# Mutating a minibinder against an Mrr domain protein

The target is a type IV restriction endonuclease Mrr domain-containing protein from environmental samples; the sequence may be just one domain of it.

Target sequence: MKNNELGDWGEKQTHRVLKKNGFDAYRSPGSRGPADIPAFKDEDKKWMVQVKARNNDDGILLNRNEIIKLVNHASKYGCTAVVAKLLPHTEQILNDRSNQRDPNDSGRIINNLGNYIGDDVGNGFLLTFYDIENNQRLEP

The site spans strand residues P38, A39, F40 and M48, loop residues including D24, Y26, P29 and C79, and helix residues K76 and Y77. The binder has 82 residues and meets it mainly through helices 2 and 3.

Starting binder: MSDAEAIRRYLKELKKDPSKREMAEELLRGAEDYDLEDIKAMLKVAIRMLGPGGISEEIAARIIAAGLTEEEFKEIIREAAR

Co-folded model of the target and the binder:
Amino acid sequence: MKNNELGDWGEKQTHRVLKKNGFDAYRSPGSRGPADIPAFKDEDKKWMVQVKARNNDDGILLNRNEIIKLVNHASKYGCTAVVAKLLPHTEQILNDRSNQRDPNDSGRIINNLGNYIGDDVGNGFLLTFYDIENNQRLEP
Amino acid sequence: MSDAEAIRRYLKELKKDPSKREMAEELLRGAEDYDLEDIKAMLKVAIRMLGPGGISEEIAARIIAAGLTEEEFKEIIREAAR
């Protein structure tokens, strides 16, 4: 998929997954603001999501300035600064025998303890969510 | 009071607080380009992030139930974003 199409597609898939998981969420217009998708589920899940999609695993997804802007923006609203990563890892993740599709939602991938890993969003892409300040994976 | 007037007044009250006005404007930016369902989601998110407690939930419920047209919502957003 071409890079200019991948970003828009990635935002659409992230938005869809957030809504599926009970968030009210909208895609912020174009070149405005540091967050791509403001999203609200409850008092513990108020997320300012920036989406980063790549055809390969090369390089830094967000530079220091982008991180600072997202964190400051999220802090203004009392939200978590979240990065949604879309990388072409679905096949690799499912080749690990400890991982499987959630029997209750085949788009979700879980490990052998039942813990969330990410969402298979199609085209070989795996969607994962990270709290950028704490460098911790989040479940939507 | 109509649902439109209630929503409009609530957004204006949020914007009277200088600390919330910039946030409200940032959250509501660009709604002109979205369809009705996305406008409703955007208003609900903005109200819930900026307004605490029961009043925010009441206004969110009015947005769901209002029967307002896409243009009527856009007019509310224009006024709130100004």

All structures and outcomes here are computed, with no affinity measured. Each variant is built on the running best and compared with it, and mutations always refer to the binder.

## M49->W

For this binder, M49->W is predicted to hinder binding. M49, on helix 3, rests against target M48 and C79. With tryptophan there is no reliable pose, so new contacts can't be read off, but the double ring may be too bulky.

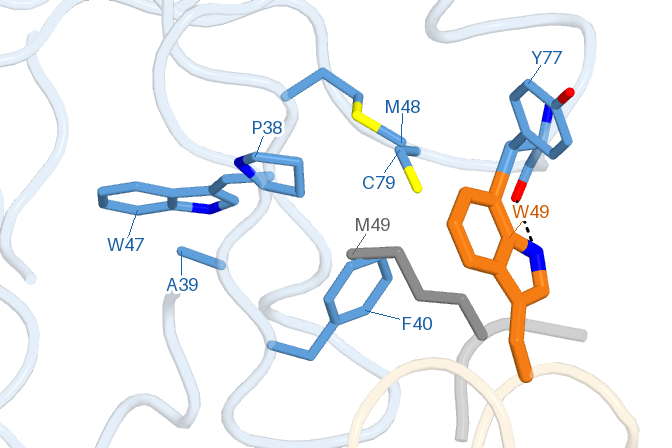
M49->W near target F40, M48 and C79, with the old side chain gray, the new one orange and target residues blue. Dashes in these pictures mark polar contacts in a single prediction; the text follows the consensus of the predictions, so the two can differ.

## R48->Y

Predicted binding strength for the R48->Y variant seems level with the running best. Arginine, on helix 3, forms a salt bridge with target D24 and lies against target F40; tyrosine keeps only the F40 contact. Binder M23 and E26 also lose target K76, and E26 switches its hydrogen bond from target Y77 to S28. The D24 bridge looks dispensable, but with no gain, R48 stays.

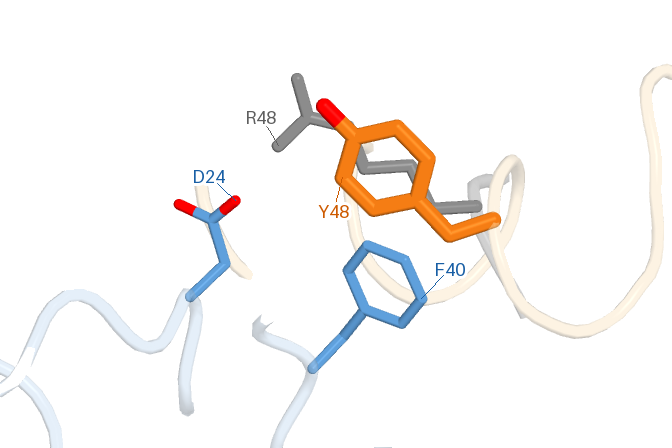
R48->Y beside target D24 and F40.

## M42->L

The binder bearing M42->L is expected to stick to the target far worse than the running best. M42, on helix 3, leans on target Y26, and the leucine variant has no dependable placement. Leucine is hydrophobic too, but its shorter, branched chain may fit the ring less well.

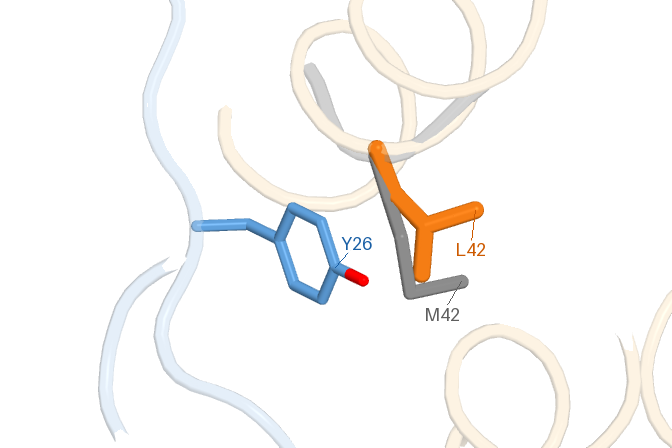
M42->L next to target Y26.

## M23->G

If we introduce M23->G, what we see in the prediction is much looser binding. M23, on helix 2, nestles against target K76 and Y77. Glycine removes that side chain and tends to destabilize helices, and either effect could explain why the complex becomes uncertain.

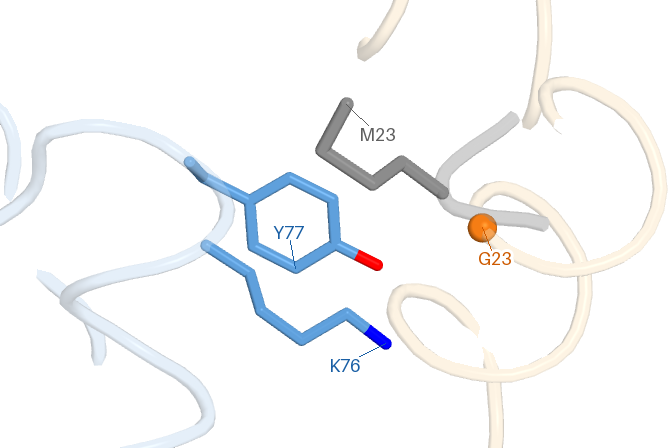
M23->G laid onto the earlier design's pose, with target K76 and Y77.

## M49->R

Carrying M49->R, the binder forms a modelled interaction that is far weaker than that of the running best. No trustworthy pose emerges. Methionine's partners, target M48 and C79, are nonpolar, and burying a charge against them is probably costly.

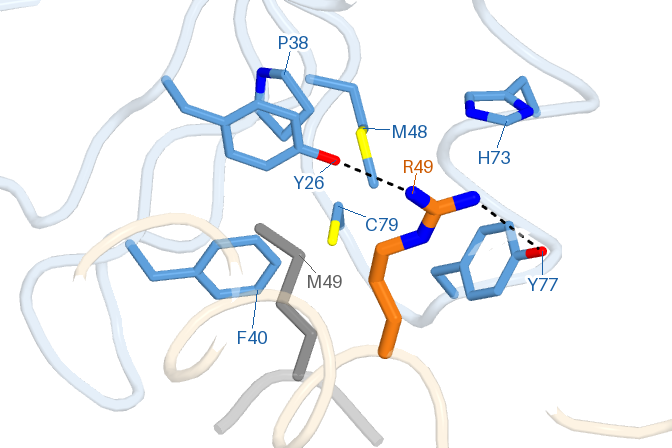
M49->R among target P38, F40, M48, Y77 and C79.

## V45->Y

V45->Y is predicted to hinder binding severely. V45, on helix 3, tucks against target D24 and Y26. Tyrosine leaves the docking unresolved, plausibly because its ring needs more room than this spot offers.

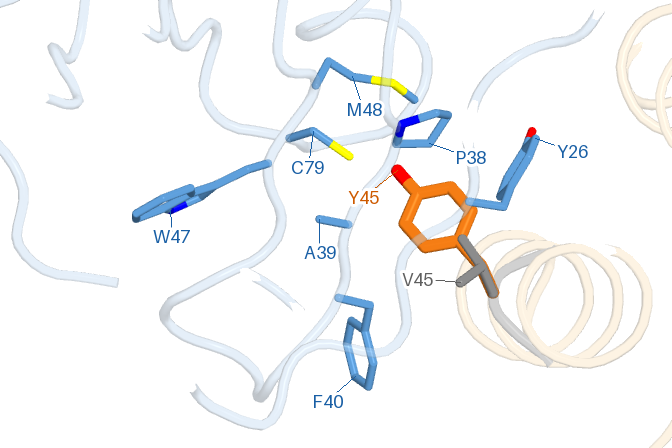
V45->Y near target Y26, P38, F40 and M48.

## M42->F

Computed binding strength for the M42->F variant is far below that of the running best. An aromatic ring could in principle stack on target Y26, yet no convincing pose replaces the methionine contact. With leucine also losing, I suspect that a flexible, unbranched shape matters more than hydrophobicity alone.

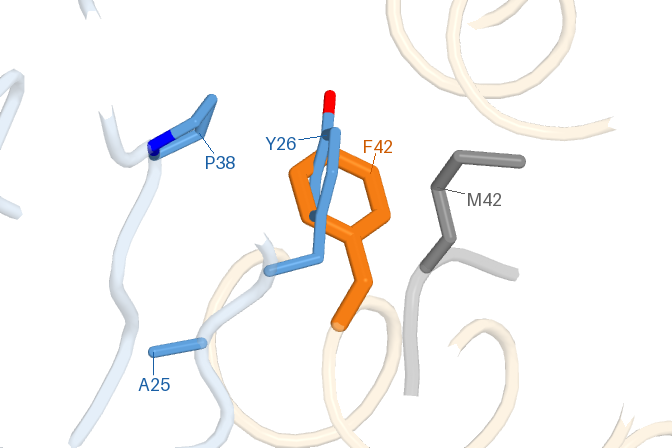
M42->F laid onto the earlier design's pose, with target A25, Y26 and P38.

## V45->A

The binder bearing V45->A is expected to stick worse than the running best, though the drop is smaller than with tyrosine. Its placement is again uncertain. Alanine likely leaves a gap where valine meets target D24 and Y26, suggesting a size limit in both directions.

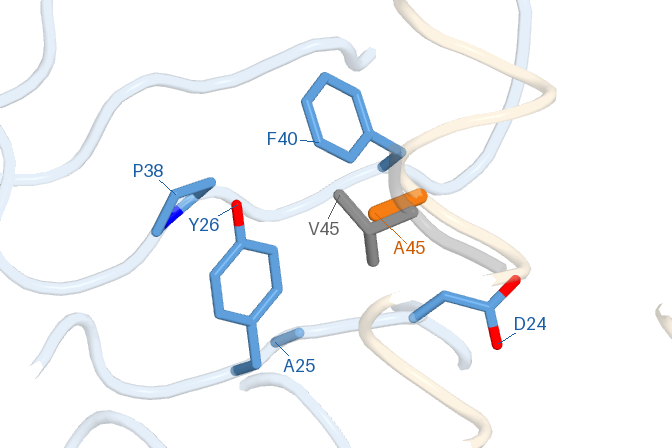
V45->A near target D24, Y26 and P38.

## V45->Q

Introduce V45->Q and the model gives much looser binding, with no firm pose. Glutamine puts a longer, polar chain where valine touches target D24 and Y26. All the substitutions here are consistent with a snug space suited to a compact hydrophobe.

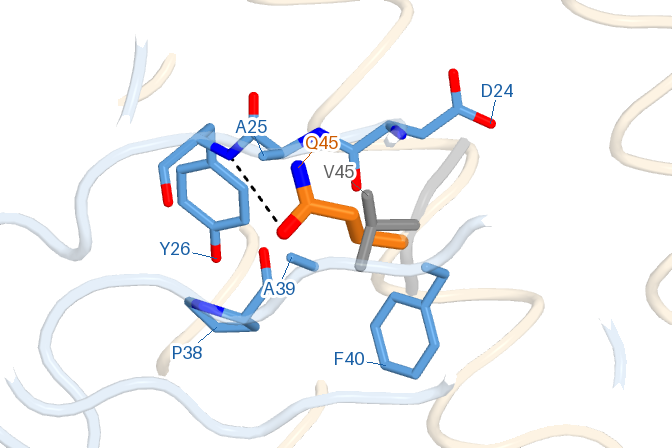
V45->Q near target D24, Y26 and F40.

## K44->T

Carrying K44->T, the binder forms a predicted interaction that roughly matches that of the running best. Threonine, on helix 3, still touches target D24 but gives up lysine's salt bridge. Binder M23 and E26 shift just as they do with R48->Y. This bridge also seems individually expendable, perhaps because water competes for it. K44 stays.

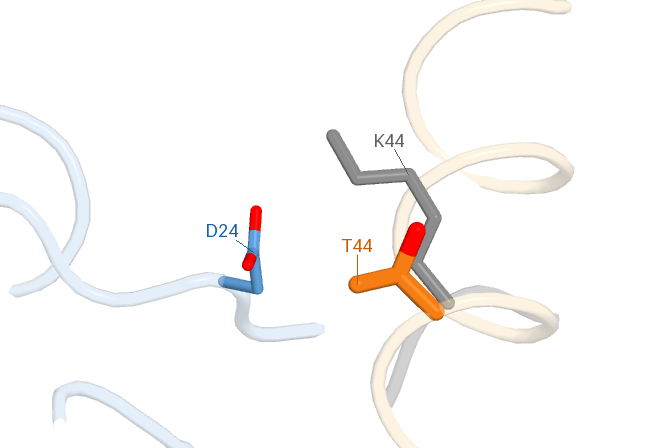
K44->T beside target D24.

## M49->E

For this binder, M49->E is predicted to hinder binding, and the pose is unreliable. Glutamate brings a carboxylate to methionine's place against target M48 and C79. Both charge signs now lose here, as you would expect of a greasy pocket.

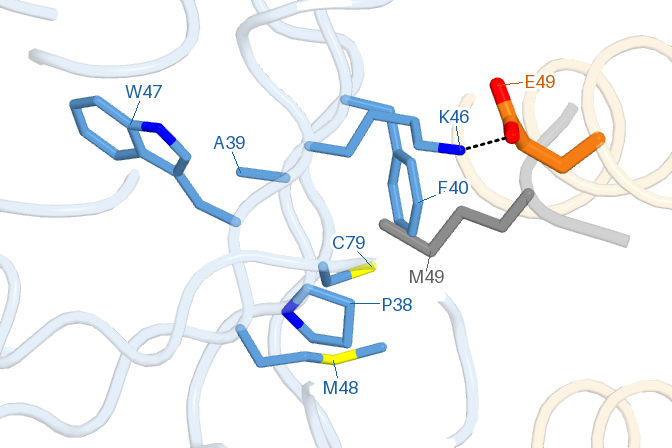
M49->E among target F40, K46, M48 and C79.

## M49->F

Predicted binding strength for the M49->F variant seems higher than for the running best. Phenylalanine keeps target M48 and C79 and also reaches P38, A39, F40 and K46. It apparently fills the pocket more fully than methionine, without tryptophan's bulk or a buried charge. The gain comes even though binder M23 loses target K76 and binder E26 loses both K76 and Y77. F49 is carried forward.

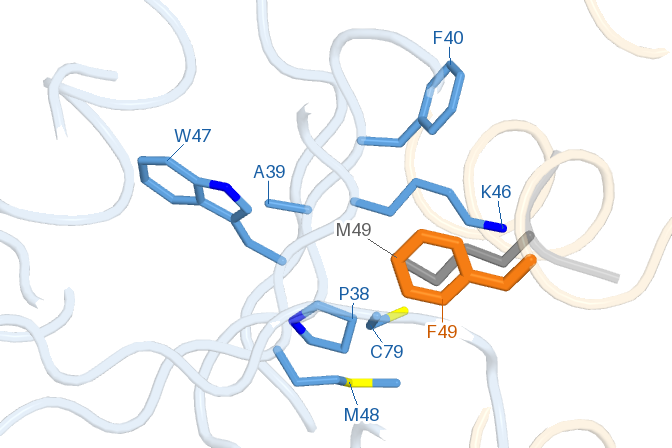
M49->F among target P38, A39, F40, K46, M48 and C79.

## D3->N/Y34->Q/R62->K

The binder bearing D3->N/Y34->Q/R62->K is expected to stick better than the running best. Positions 3 (helix 1) and 62 (helix 4) have no lasting target contact before or after. In the loop, Y34 hydrogen bonds to the backbone of target R27, whereas Q34 rests on target P29.

Binder M23 and E26 recover their contacts with target K76 and Y77, while binder E22 loses its bridge to K76 and F49 loses target P38. Position 34 is the only mutated one at the interface, but the credit can't be divided. All three mutations are kept.

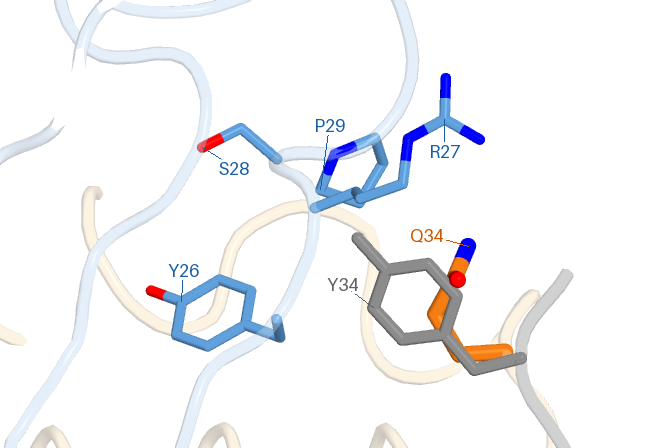
Y34->Q beside target R27, S28 and P29.

## G30->N

With G30->N, what we see is much looser predicted binding. This loop glycine only grazes target P29, and asparagine presses against it. Binder V45 and F49 gain target P38, but binder M23 loses target K76, and E26 loses K76 and Y77. Those same losses are tolerated in earlier variants, so they don't fully explain the drop. The loop may need glycine's backbone freedom or small size.

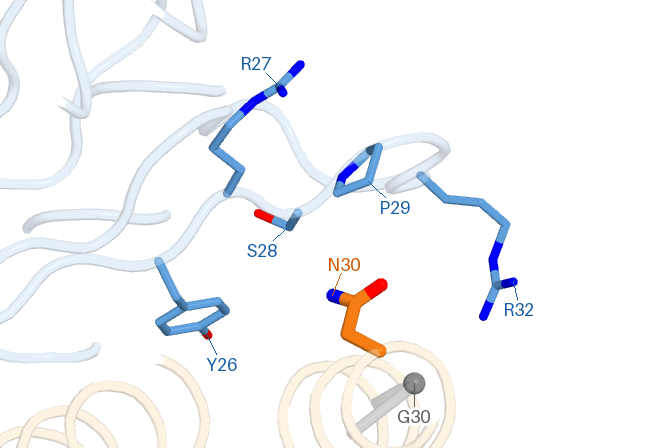
G30->N near target Y26, P29 and R32.

## M42->L on the updated binder

Carrying M42->L, the binder again forms a modelled interaction far weaker than that of the running best. Methionine now touches target P29 as well as Y26, and leucine yields no settled pose. Seeing this in two backgrounds strengthens the case for methionine's reach and flexibility.

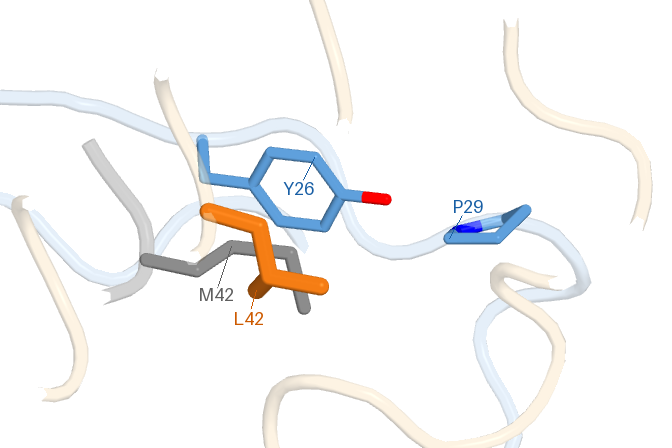
M42->L beside target Y26 and P29.

## D38->Y/R48->Q/F49->I

D38->Y/R48->Q/F49->I is predicted to hinder binding greatly. All three sit on helix 3: D38 skims target H15 and Y26, R48 lies on target F40, and F49 fills the pocket, which now includes target Y77. The variant can't be placed with confidence. Losing the phenylalanine ring is a reasonable suspect, but the other mutations could contribute too.

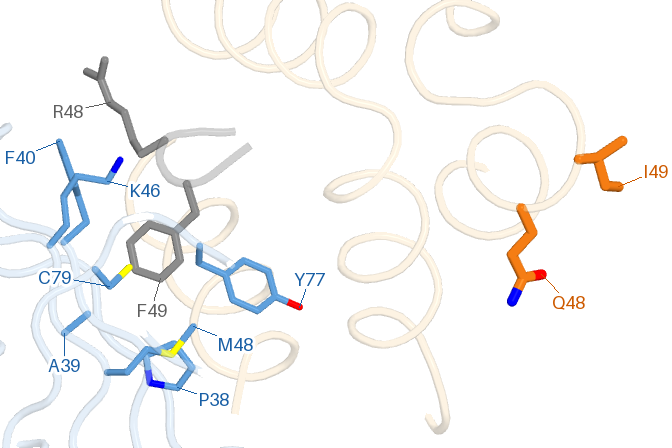
F49->I and R48->Q laid onto the earlier design's pose, with target F40, K46, M48, Y77 and C79.

## Q34->Y/F49->M/K62->R

Computed binding strength for the Q34->Y/F49->M/K62->R variant is far lower than for the running best. Y34 regains its hydrogen bond to the target R27 backbone while still touching P29, and position 62 stays off the interface. M49 picks up target P38 but gives up F40, K46 and Y77. Binder R48 regains its bridge to target D24, while binder M23 and E26 lose target K76, and M23 loses a backbone hydrogen bond to Y77.

The emptier pocket fits the earlier M49->F result, though it may not account for everything. Only N3 now differs from the start, so D3->N seems insufficient by itself.

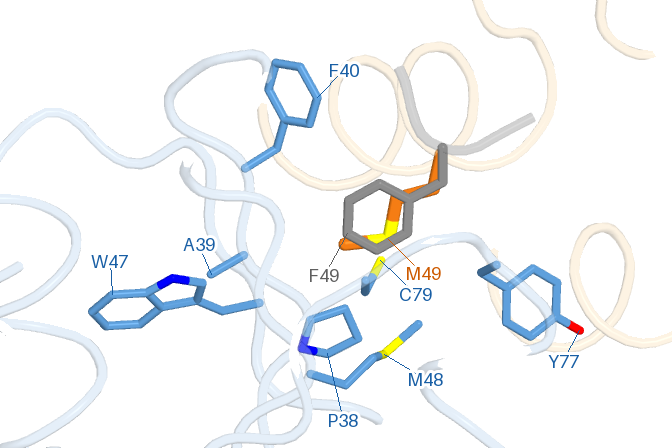
F49->M among target P38, A39, F40, M48, Y77 and C79.

## A24->L

The binder bearing A24->L is expected to stick better than the running best. Neither residue at this helix 2 position makes steady contact with the target. Binder V45 and F49 gain target P38, while binder M23 loses its backbone hydrogen bond to target Y77. G30->N gains the same P38 contacts, so they can't be the whole explanation; leucine may improve the binder's internal packing. L24 is kept.

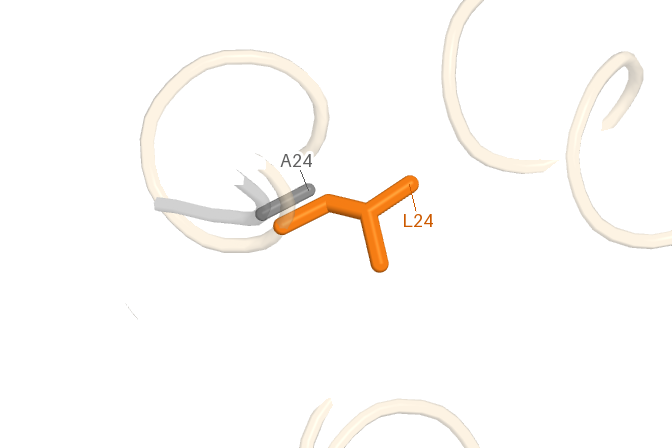
A24->L, with no target residue close enough to be drawn.

## What this target wants from a binder

The overall best carries D3->N/A24->L/Y34->Q/M49->F/R62->K. Its modelled interface is confident, and it is predicted to bind far better than the start.

Final binder: MSNAEAIRRYLKELKKDPSKREMLEELLRGAEDQDLEDIKAMLKVAIRFLGPGGISEEIAAKIIAAGLTEEEFKEIIREAAR

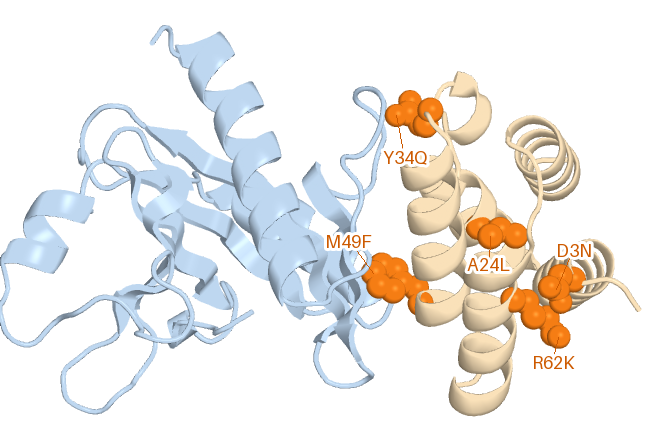
The final complex, with the target pale blue, the binder pale orange and side chains that differ from the start as orange spheres.

The predictions favor well-fitted hydrophobic side chains on binder helix 3. Position 49 does best with phenylalanine, in the pocket formed by target P38, A39, F40, K46, M48, Y77 and C79. Position 45 prefers compact valine against target D24, Y26 and P38, and position 42 prefers methionine across target Y26 and P29.

On helix 2, they favor keeping M23 against target K76 and Y77, and leucine at 24, which probably acts indirectly. In the loop, they favor G30, with Q34 supported only as part of a combination. Binder E26, L27 and L50 also contact target Y77 but were never mutated. The salt bridges from binder K44 and R48 to target D24 each look optional.

The models disfavor charges or tryptophan at 49, tyrosine, alanine or glutamine at 45, leucine or phenylalanine at 42, glycine at 23 and asparagine at 30.